How can an antibody hold a surface where greasy side chains sit among charges of both signs? That was the problem posed by this site on a GIY-YIG nuclease family protein from Cytobacillus. A helix presented leucine and methionine, with a lysine-bearing loop, an acidic patch and a strand nearby, and any polar group covered by a binder would need a partner in place of water.

The target sequence was: MKPDRKKELKQQYKEMKTYYGVIRIKNESNGKKFIDAVPNVKNRWLTSKMTLNDGRHMNKELQEDWHKYGEDVFSYEVLWRKDKSEINDMKFELQKKRKEWILKEEAYDDKGYHHKPEE

The starting antibody Fv was: VH: QVQLVQSGAEVKKPGSSVKVSCKASGYIFTDAFMNWVRQAPGQGLEYLGIIAAEEDITNYNEKFKGRVTITADKSTSTAYMELSSLRSEDTAVYYCARTDQDIVYISTGLEVWGQGTMVTVSS VL: DVVMTQSPLSLPVTLGQPASISCRSSQSLVDGNGNTSLYWFQQRPGQSPRRLIYQVSNRASGVPDRFSGSGSGTDFTLKISRVEAEDVGVYYCMQTRYGLPTFGQGTKLEIK

All the structures and binding effects here were computed, and none was measured. HC and LC mark the antibody's heavy and light chains, residues without a prefix belong to the target, and numbering is sequential along each chain. Each design was built on the best one so far, which we will call the baseline.

## Design 1: HC Tyr105Gly

Predicted binding by the HC Tyr105Gly variant surpassed that of the starting antibody. This CDR-H3 tyrosine had lain along Tyr76, Glu77 and Val78, hydrogen-bonding to the Val78 backbone, whereas glycine only grazed Trp45 and Tyr76. But the antibody shifted: HC Asn59 gained a hydrogen bond to Asn53, and HC Asp31 and HC Ile103 reached Lys42, while HC Glu55 lost its salt bridge to Arg44. Perhaps the ring had prevented a better overall fit. This design became the baseline.

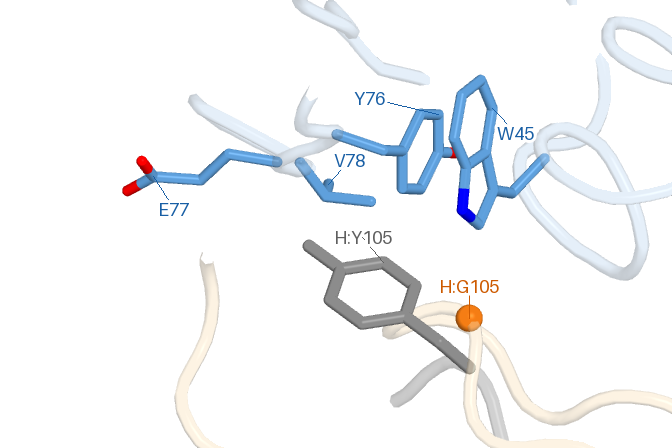
HC Tyr105Gly is shown with the old side chain in gray, the new residue in orange, and target Trp45, Tyr76, Glu77 and Val78 in blue. Dashes in these pictures mark polar contacts in a single prediction; the text goes by what most predictions agree on, which may be fewer bonds.

## Design 2: HC Asn59Asp

For HC Asn59Asp, the affinity prediction was a steep decline from the baseline. The CDR-H2 asparagine had rested against Met50 and hydrogen-bonded to its backbone and to Asn53. Aspartate hardly reached Met50. It has nearly the same shape but lacks the amide's hydrogen-bond donor, which probably explains the loss.

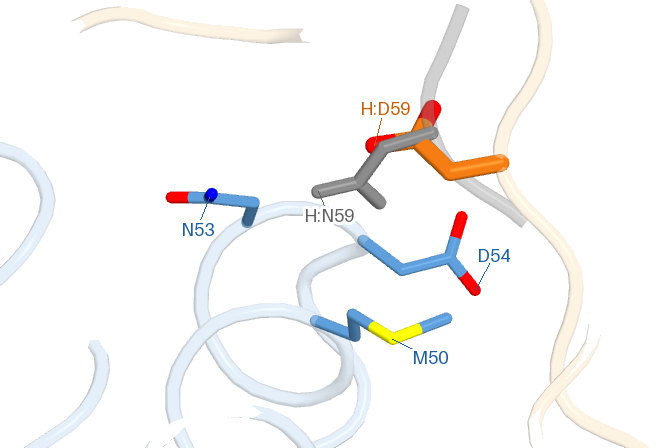
HC Asn59Asp is shown beside target Met50, Asn53 and Asp54.

## Design 3: HC Ala52Met

With HC Ala52Met in place, the antibody was expected to bind about as before. Alanine in CDR-H2 had sat against Met50, while the longer methionine only brushed Met50 and Thr47. Nearby, HC Glu55 traded its Thr47 contact for a salt bridge to Arg44. The extra length apparently bought nothing, and alanine stayed.

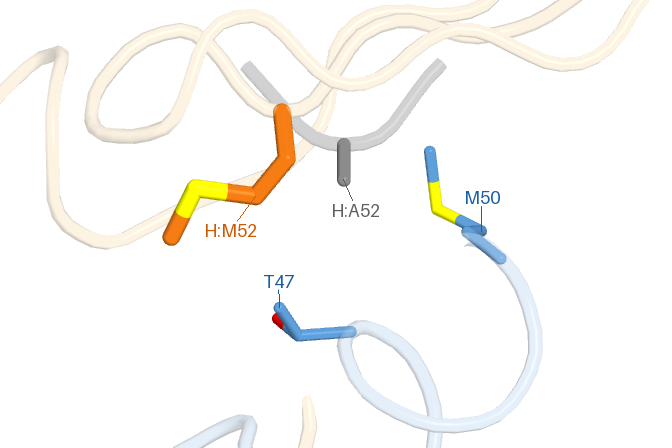
HC Ala52Met appears with target Thr47 and Met50.

## Design 4: HC Thr99Pro/Asp100Gly

Modelled binding by the HC Thr99Pro/Asp100Gly variant fell far behind the baseline. In CDR-H3, the threonine had grazed Leu46 and the aspartate had formed a salt bridge with Lys42. The variant could not be placed reliably, so its contacts are unknown. Losing the charge could have hurt, as could reshaping the loop with a rigid proline beside a flexible glycine.

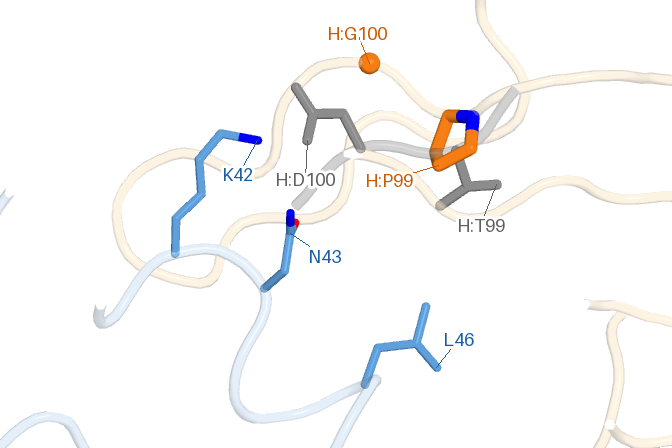
HC Thr99Pro/Asp100Gly is laid onto the baseline's pose near target Lys42, Asn43 and Leu46.

## Design 5: HC Tyr27Ile

The affinity prediction for HC Tyr27Ile showed no real departure from the baseline. Neither side chain at this CDR-H1 position made lasting contact with the target, and the loss of the HC Asp31 backbone hydrogen bond to Lys42 had no evident cost. Tyrosine was retained.

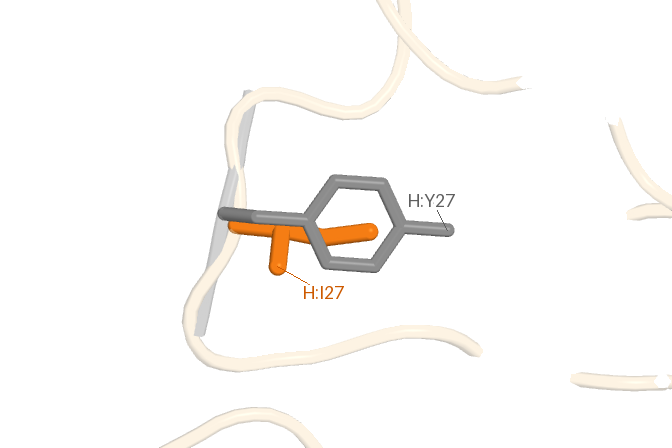
HC Tyr27Ile is shown with the baseline laid onto the new pose and no target residue near enough to draw.

## Design 6: HC Asp100Gly/Gly105Glu

Once it carried HC Asp100Gly/Gly105Glu, the antibody was predicted to bind much more loosely. Glycine gave up the salt bridge to Lys42 and merely skimmed Asn43, while the new glutamate found no steady partner. HC Asp31 paired with Lys42 instead, evidently without making up the difference. Both designs lacking HC Asp100 had now fared badly, which suggested that it mattered, although neither removed it alone.

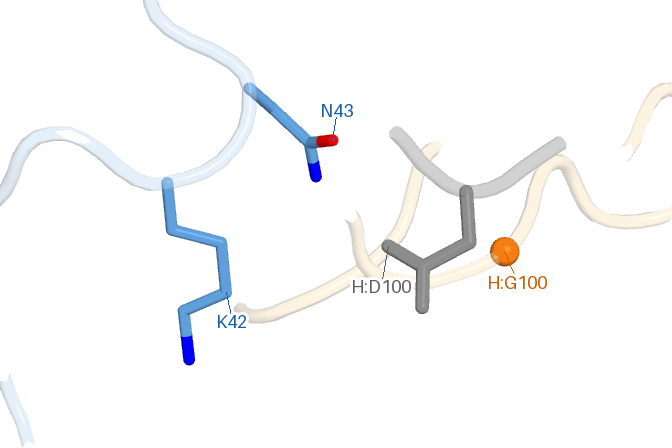
HC Asp100Gly is shown beside target Lys42 and Asn43.

## Design 7: HC Ile51Leu/Gly105Phe

Computed binding by the HC Ile51Leu/Gly105Phe variant trailed that of the baseline. In CDR-H2, leucine lost isoleucine's faint contact with Met50. Phenylalanine settled against Trp45 and Tyr76, which glycine had only grazed, yet HC Asn59 lost its hydrogen bonds to Met50 and Asn53. A ring at HC position 105 may again have gained local packing at the expense of the fit on the helix, though the leucine could share the blame.

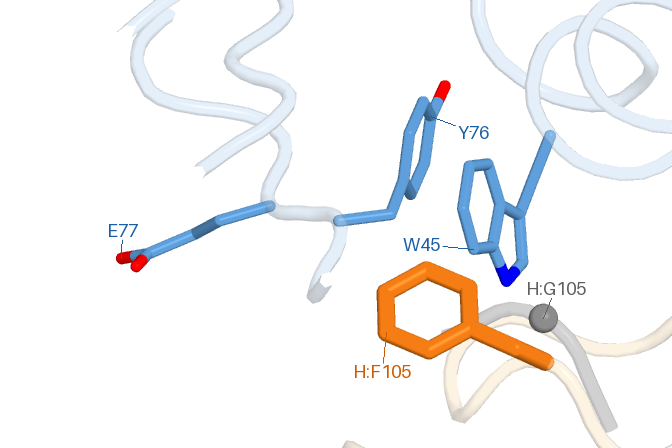
HC Gly105Phe appears with target Trp45, Tyr76 and Glu77, with the baseline laid onto the new pose.

## Design 8: HC Glu55Ala

For HC Glu55Ala, predicted affinity was essentially unchanged. In the baseline, this CDR-H2 glutamate leaned on Thr47 without a salt bridge, and alanine made no steady contact at all. That packing seemed to be worth little, but with nothing gained, the baseline stood.

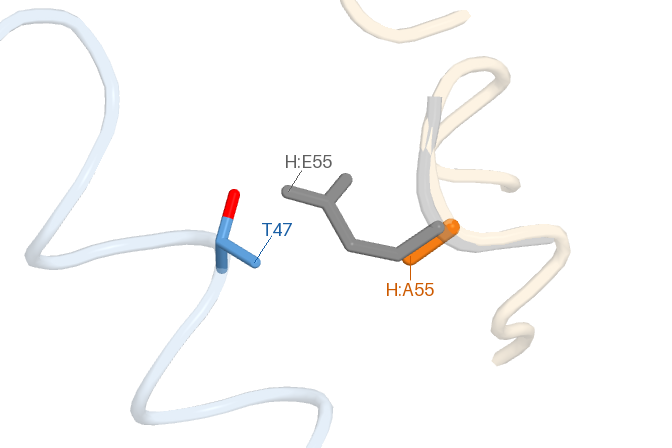
HC Glu55Ala is shown next to target Thr47.

## Design 9: HC Asn59His

With HC Asn59His, the antibody was expected to hold the target far more weakly. No trustworthy model of the complex emerged, so we cannot say what histidine touched. It can donate a hydrogen bond, but its larger ring probably could not reproduce the amide's fit to the Met50 backbone and Asn53.

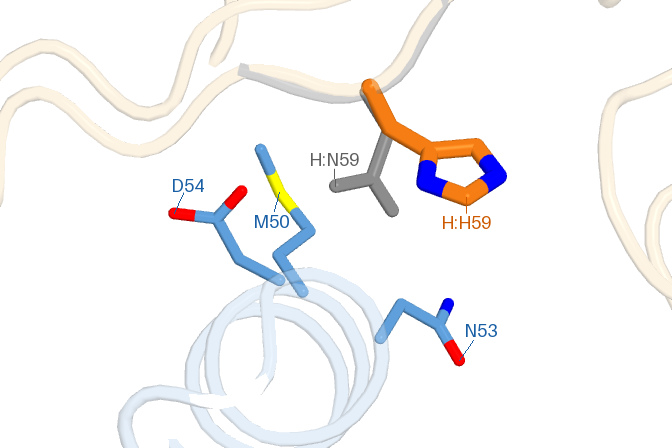
HC Asn59His is laid onto the baseline's pose beside target Met50, Asn53 and Asp54.

## Design 10: HC Ala32Val

Predicted binding by the HC Ala32Val variant resembled that of the baseline. Both residues at this CDR-H1 position only brushed Asn43, so the added methyl groups apparently found nothing useful to cover. Elsewhere, the LC Gly99 backbone lost its hydrogen bond to Glu71. The replacement was not kept.

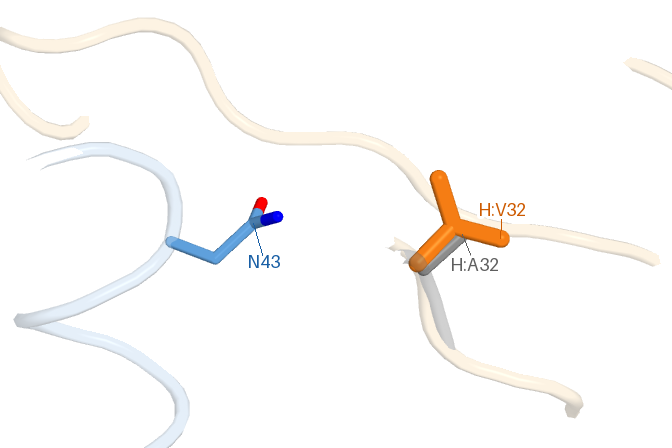
HC Ala32Val appears beside target Asn43.

## Design 11: HC Phe33Glu/Thr58Arg

The affinity prediction for HC Phe33Glu/Thr58Arg was a large drop from the baseline. The CDR-H1 phenylalanine had covered Asn43, Leu46, Thr47 and Met50. Glutamate kept most of these neighbors and hydrogen-bonded to Asn43, but let go of Met50. In CDR-H2, arginine scarcely touched Met50 and Asp54, just like threonine. Putting a charge against the greasy helix face was the likelier cause, although the replacements were not separated.

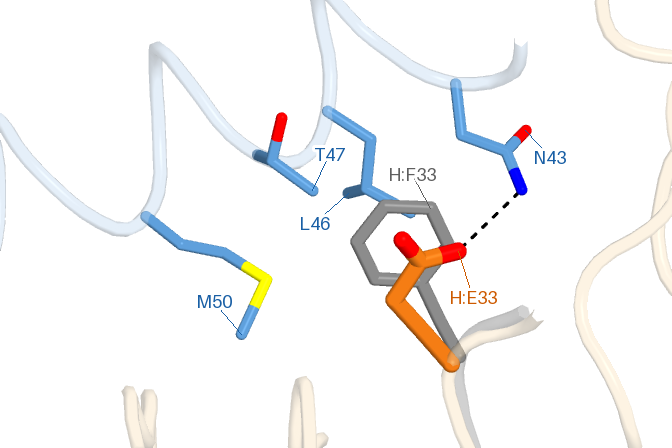
HC Phe33Glu is shown with target Asn43, Leu46, Thr47 and Met50, with the baseline laid onto the new pose.

## Design 12: LC Asn33Tyr

Once LC Asn33Tyr was introduced, the modelled antibody bound more loosely. Tyrosine preserved this CDR-L1 position's hydrogen bond to the Tyr76 backbone and added packing against Ser75 and Tyr76. However, HC Asp31 and HC Ile103 lost contacts with Lys42, and LC Arg97 lost its hydrogen bond to the Asp72 backbone. Accommodating the ring may have cost more than it returned.

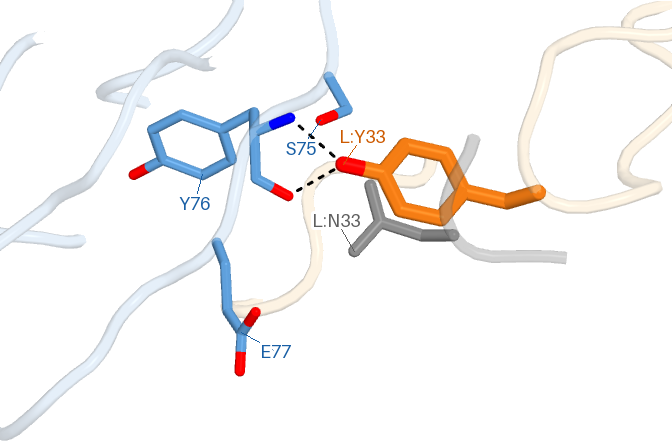
LC Asn33Tyr is shown alongside target Ser75, Tyr76 and Glu77.

## Design 13: LC Gly32Pro/Tyr98Arg

Computed binding by the LC Gly32Pro/Tyr98Arg variant exceeded that of the baseline. Where glycine in CDR-L1 had grazed Ser75, proline nestled against both Ser75 and Glu28. In CDR-L3, arginine kept tyrosine's packing against Asp72 and added a salt bridge to it. A stiffer, better-fitting loop and a complementary charge were both plausible contributors. The pair went forward together in the new baseline.

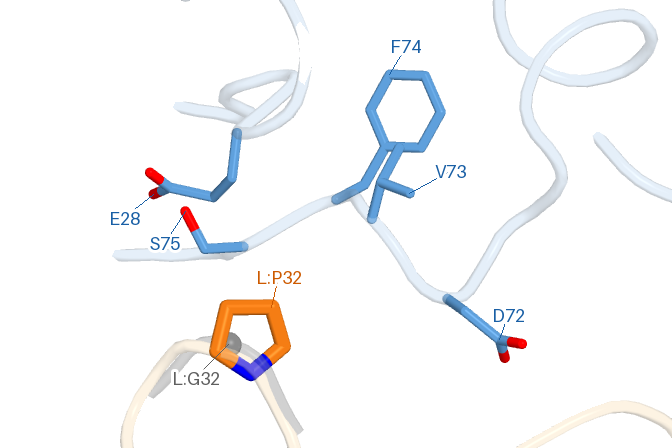
LC Gly32Pro appears with target Glu28 and Asp72 through Ser75, with the previous baseline laid onto the new pose.

## Design 14: HC Ala32Leu/LC Ser61Tyr

For HC Ala32Leu/LC Ser61Tyr, predicted affinity declined. Leucine lost alanine's slight contact with Asn43, and the CDR-L2 position had no steady partner as either serine or tyrosine. Although contacts formed elsewhere, the HC Asp31 backbone lost its hydrogen bonds to Lys42 and Asn43. Leucine may have displaced its neighbor, but an effect of the tyrosine could not be excluded.

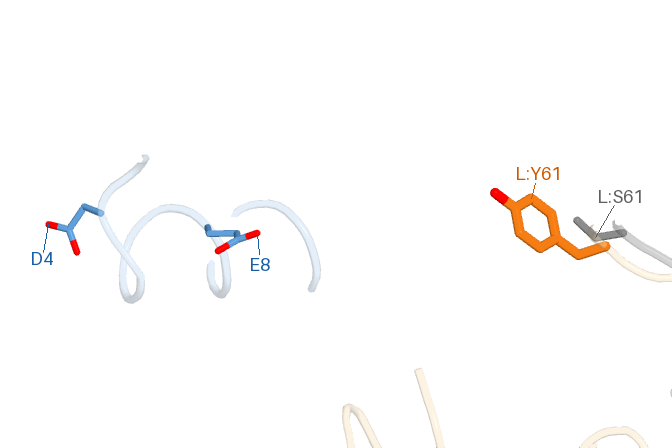
LC Ser61Tyr is shown with target Asp4 and Glu8.

## Design 15: LC Gly99Thr

With LC Gly99Thr in place, the antibody was predicted to bind more tightly. This CDR-L3 glycine had hydrogen-bonded to Glu71 through its backbone. Threonine kept that bond and added side-chain hydrogen bonds to Asn53 and Glu71. A hydroxyl can both donate and accept, which probably suited it to lying between an amide and a carboxylate. LC Gln27 also gained a hydrogen bond to Asp72, while HC Gln101 lost one to the Trp45 backbone. This design became the baseline.

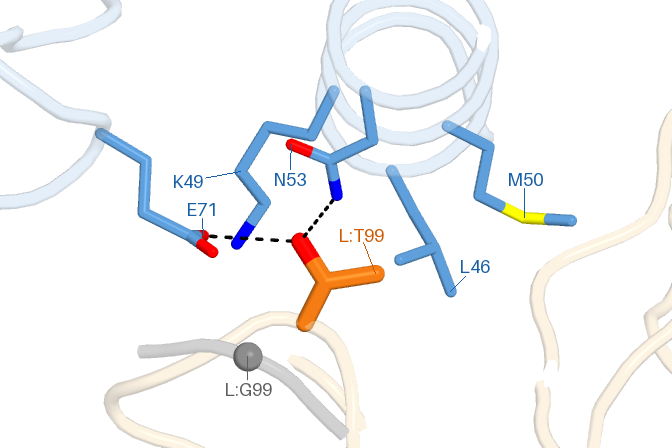
LC Gly99Thr is shown among target Leu46, Lys49, Met50, Asn53 and Glu71.

## Design 16: HC Ala52Val

Modelled binding by the HC Ala52Val variant fell short of the baseline. Valine rested on Met50 as alanine had, but HC Glu55 came away from Thr47 and LC Gln27 lost its bond to Asp72. These contacts did not clearly explain the decline. Since the larger, flexible methionine had been tolerated earlier, branching close to the backbone may have been the difficulty.

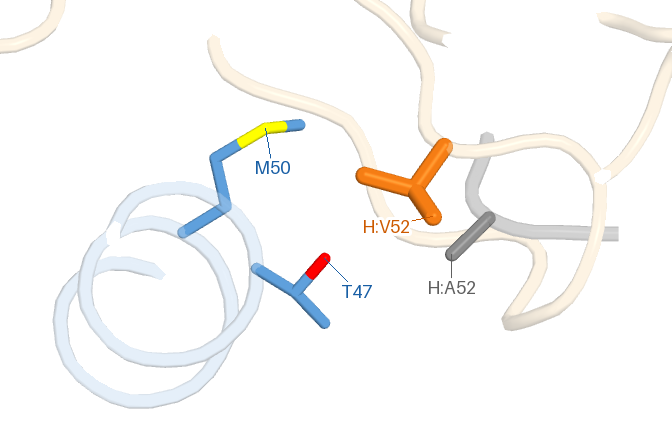
HC Ala52Val appears beside target Thr47 and Met50.

## Design 17: HC Asp102Thr/LC Gln27Asn

The affinity prediction for HC Asp102Thr/LC Gln27Asn was about level with the baseline. In CDR-H3, aspartate had skimmed Asn43, and threonine skimmed both Asn43 and Glu15. In CDR-L1, the shorter asparagine lost glutamine's hydrogen bond to Asp72. Unless the replacements offset each other, that bond contributed little. Neither was carried forward.

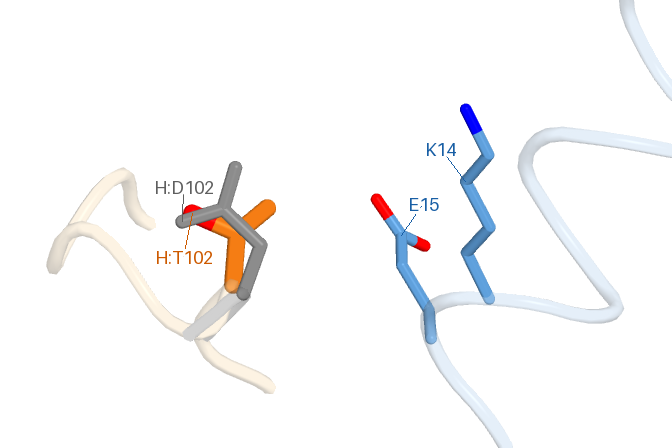
HC Asp102Thr is shown near target Lys14 and Glu15.

## What the predictions favored

Design 15 was the best overall, combining HC Tyr105Gly with LC Gly32Pro/Tyr98Arg/Gly99Thr. It was predicted to bind far better than the starting antibody, and its interface was modelled with confidence.

Its sequence was: VH: QVQLVQSGAEVKKPGSSVKVSCKASGYIFTDAFMNWVRQAPGQGLEYLGIIAAEEDITNYNEKFKGRVTITADKSTSTAYMELSSLRSEDTAVYYCARTDQDIVGISTGLEVWGQGTMVTVSS VL: DVVMTQSPLSLPVTLGQPASISCRSSQSLVDPNGNTSLYWFQQRPGQSPRRLIYQVSNRASGVPDRFSGSGSGTDFTLKISRVEAEDVGVYYCMQTRRTLPTFGQGTKLEIK

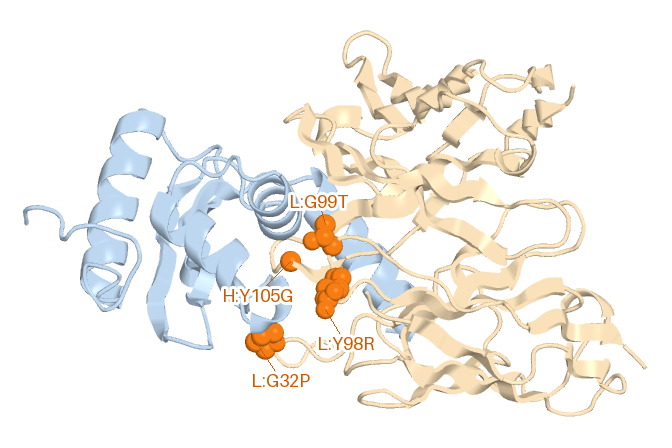
The whole complex is shown with the target in pale blue, the antibody in pale orange, and the side chains that differ from the start as orange spheres.

So what did this target want from a binder? Over Leu46 and Met50, the predictions favored a nonpolar cover, supplied by HC Phe33 with HC Ile50, HC Ala52 and HC Ile57. At its edge they favored a small neutral amide, HC Asn59, bonding to the Met50 backbone and Asn53. The target's loop was held by an acid, HC Asp100, facing Lys42, and by backbone hydrogen bonds from HC Asp31 and HC Gln101.

At the acidic patch, the favored arrangement set LC Arg97 and LC Arg98 against Asp72, with the LC Thr99 hydroxyl linking Glu71 and Asn53. Along the strand it used compact residues: LC Pro32, LC Asn33 and HC Gly105.

The predictions argued against aspartate or histidine at HC position 59, valine at HC position 52 and, on the evidence of paired replacements only, an acid at HC position 33 or the loss of HC Asp100. They also disfavored aromatic rings at HC position 105 and LC position 33, where extra packing on the target came with lost hydrogen bonds elsewhere.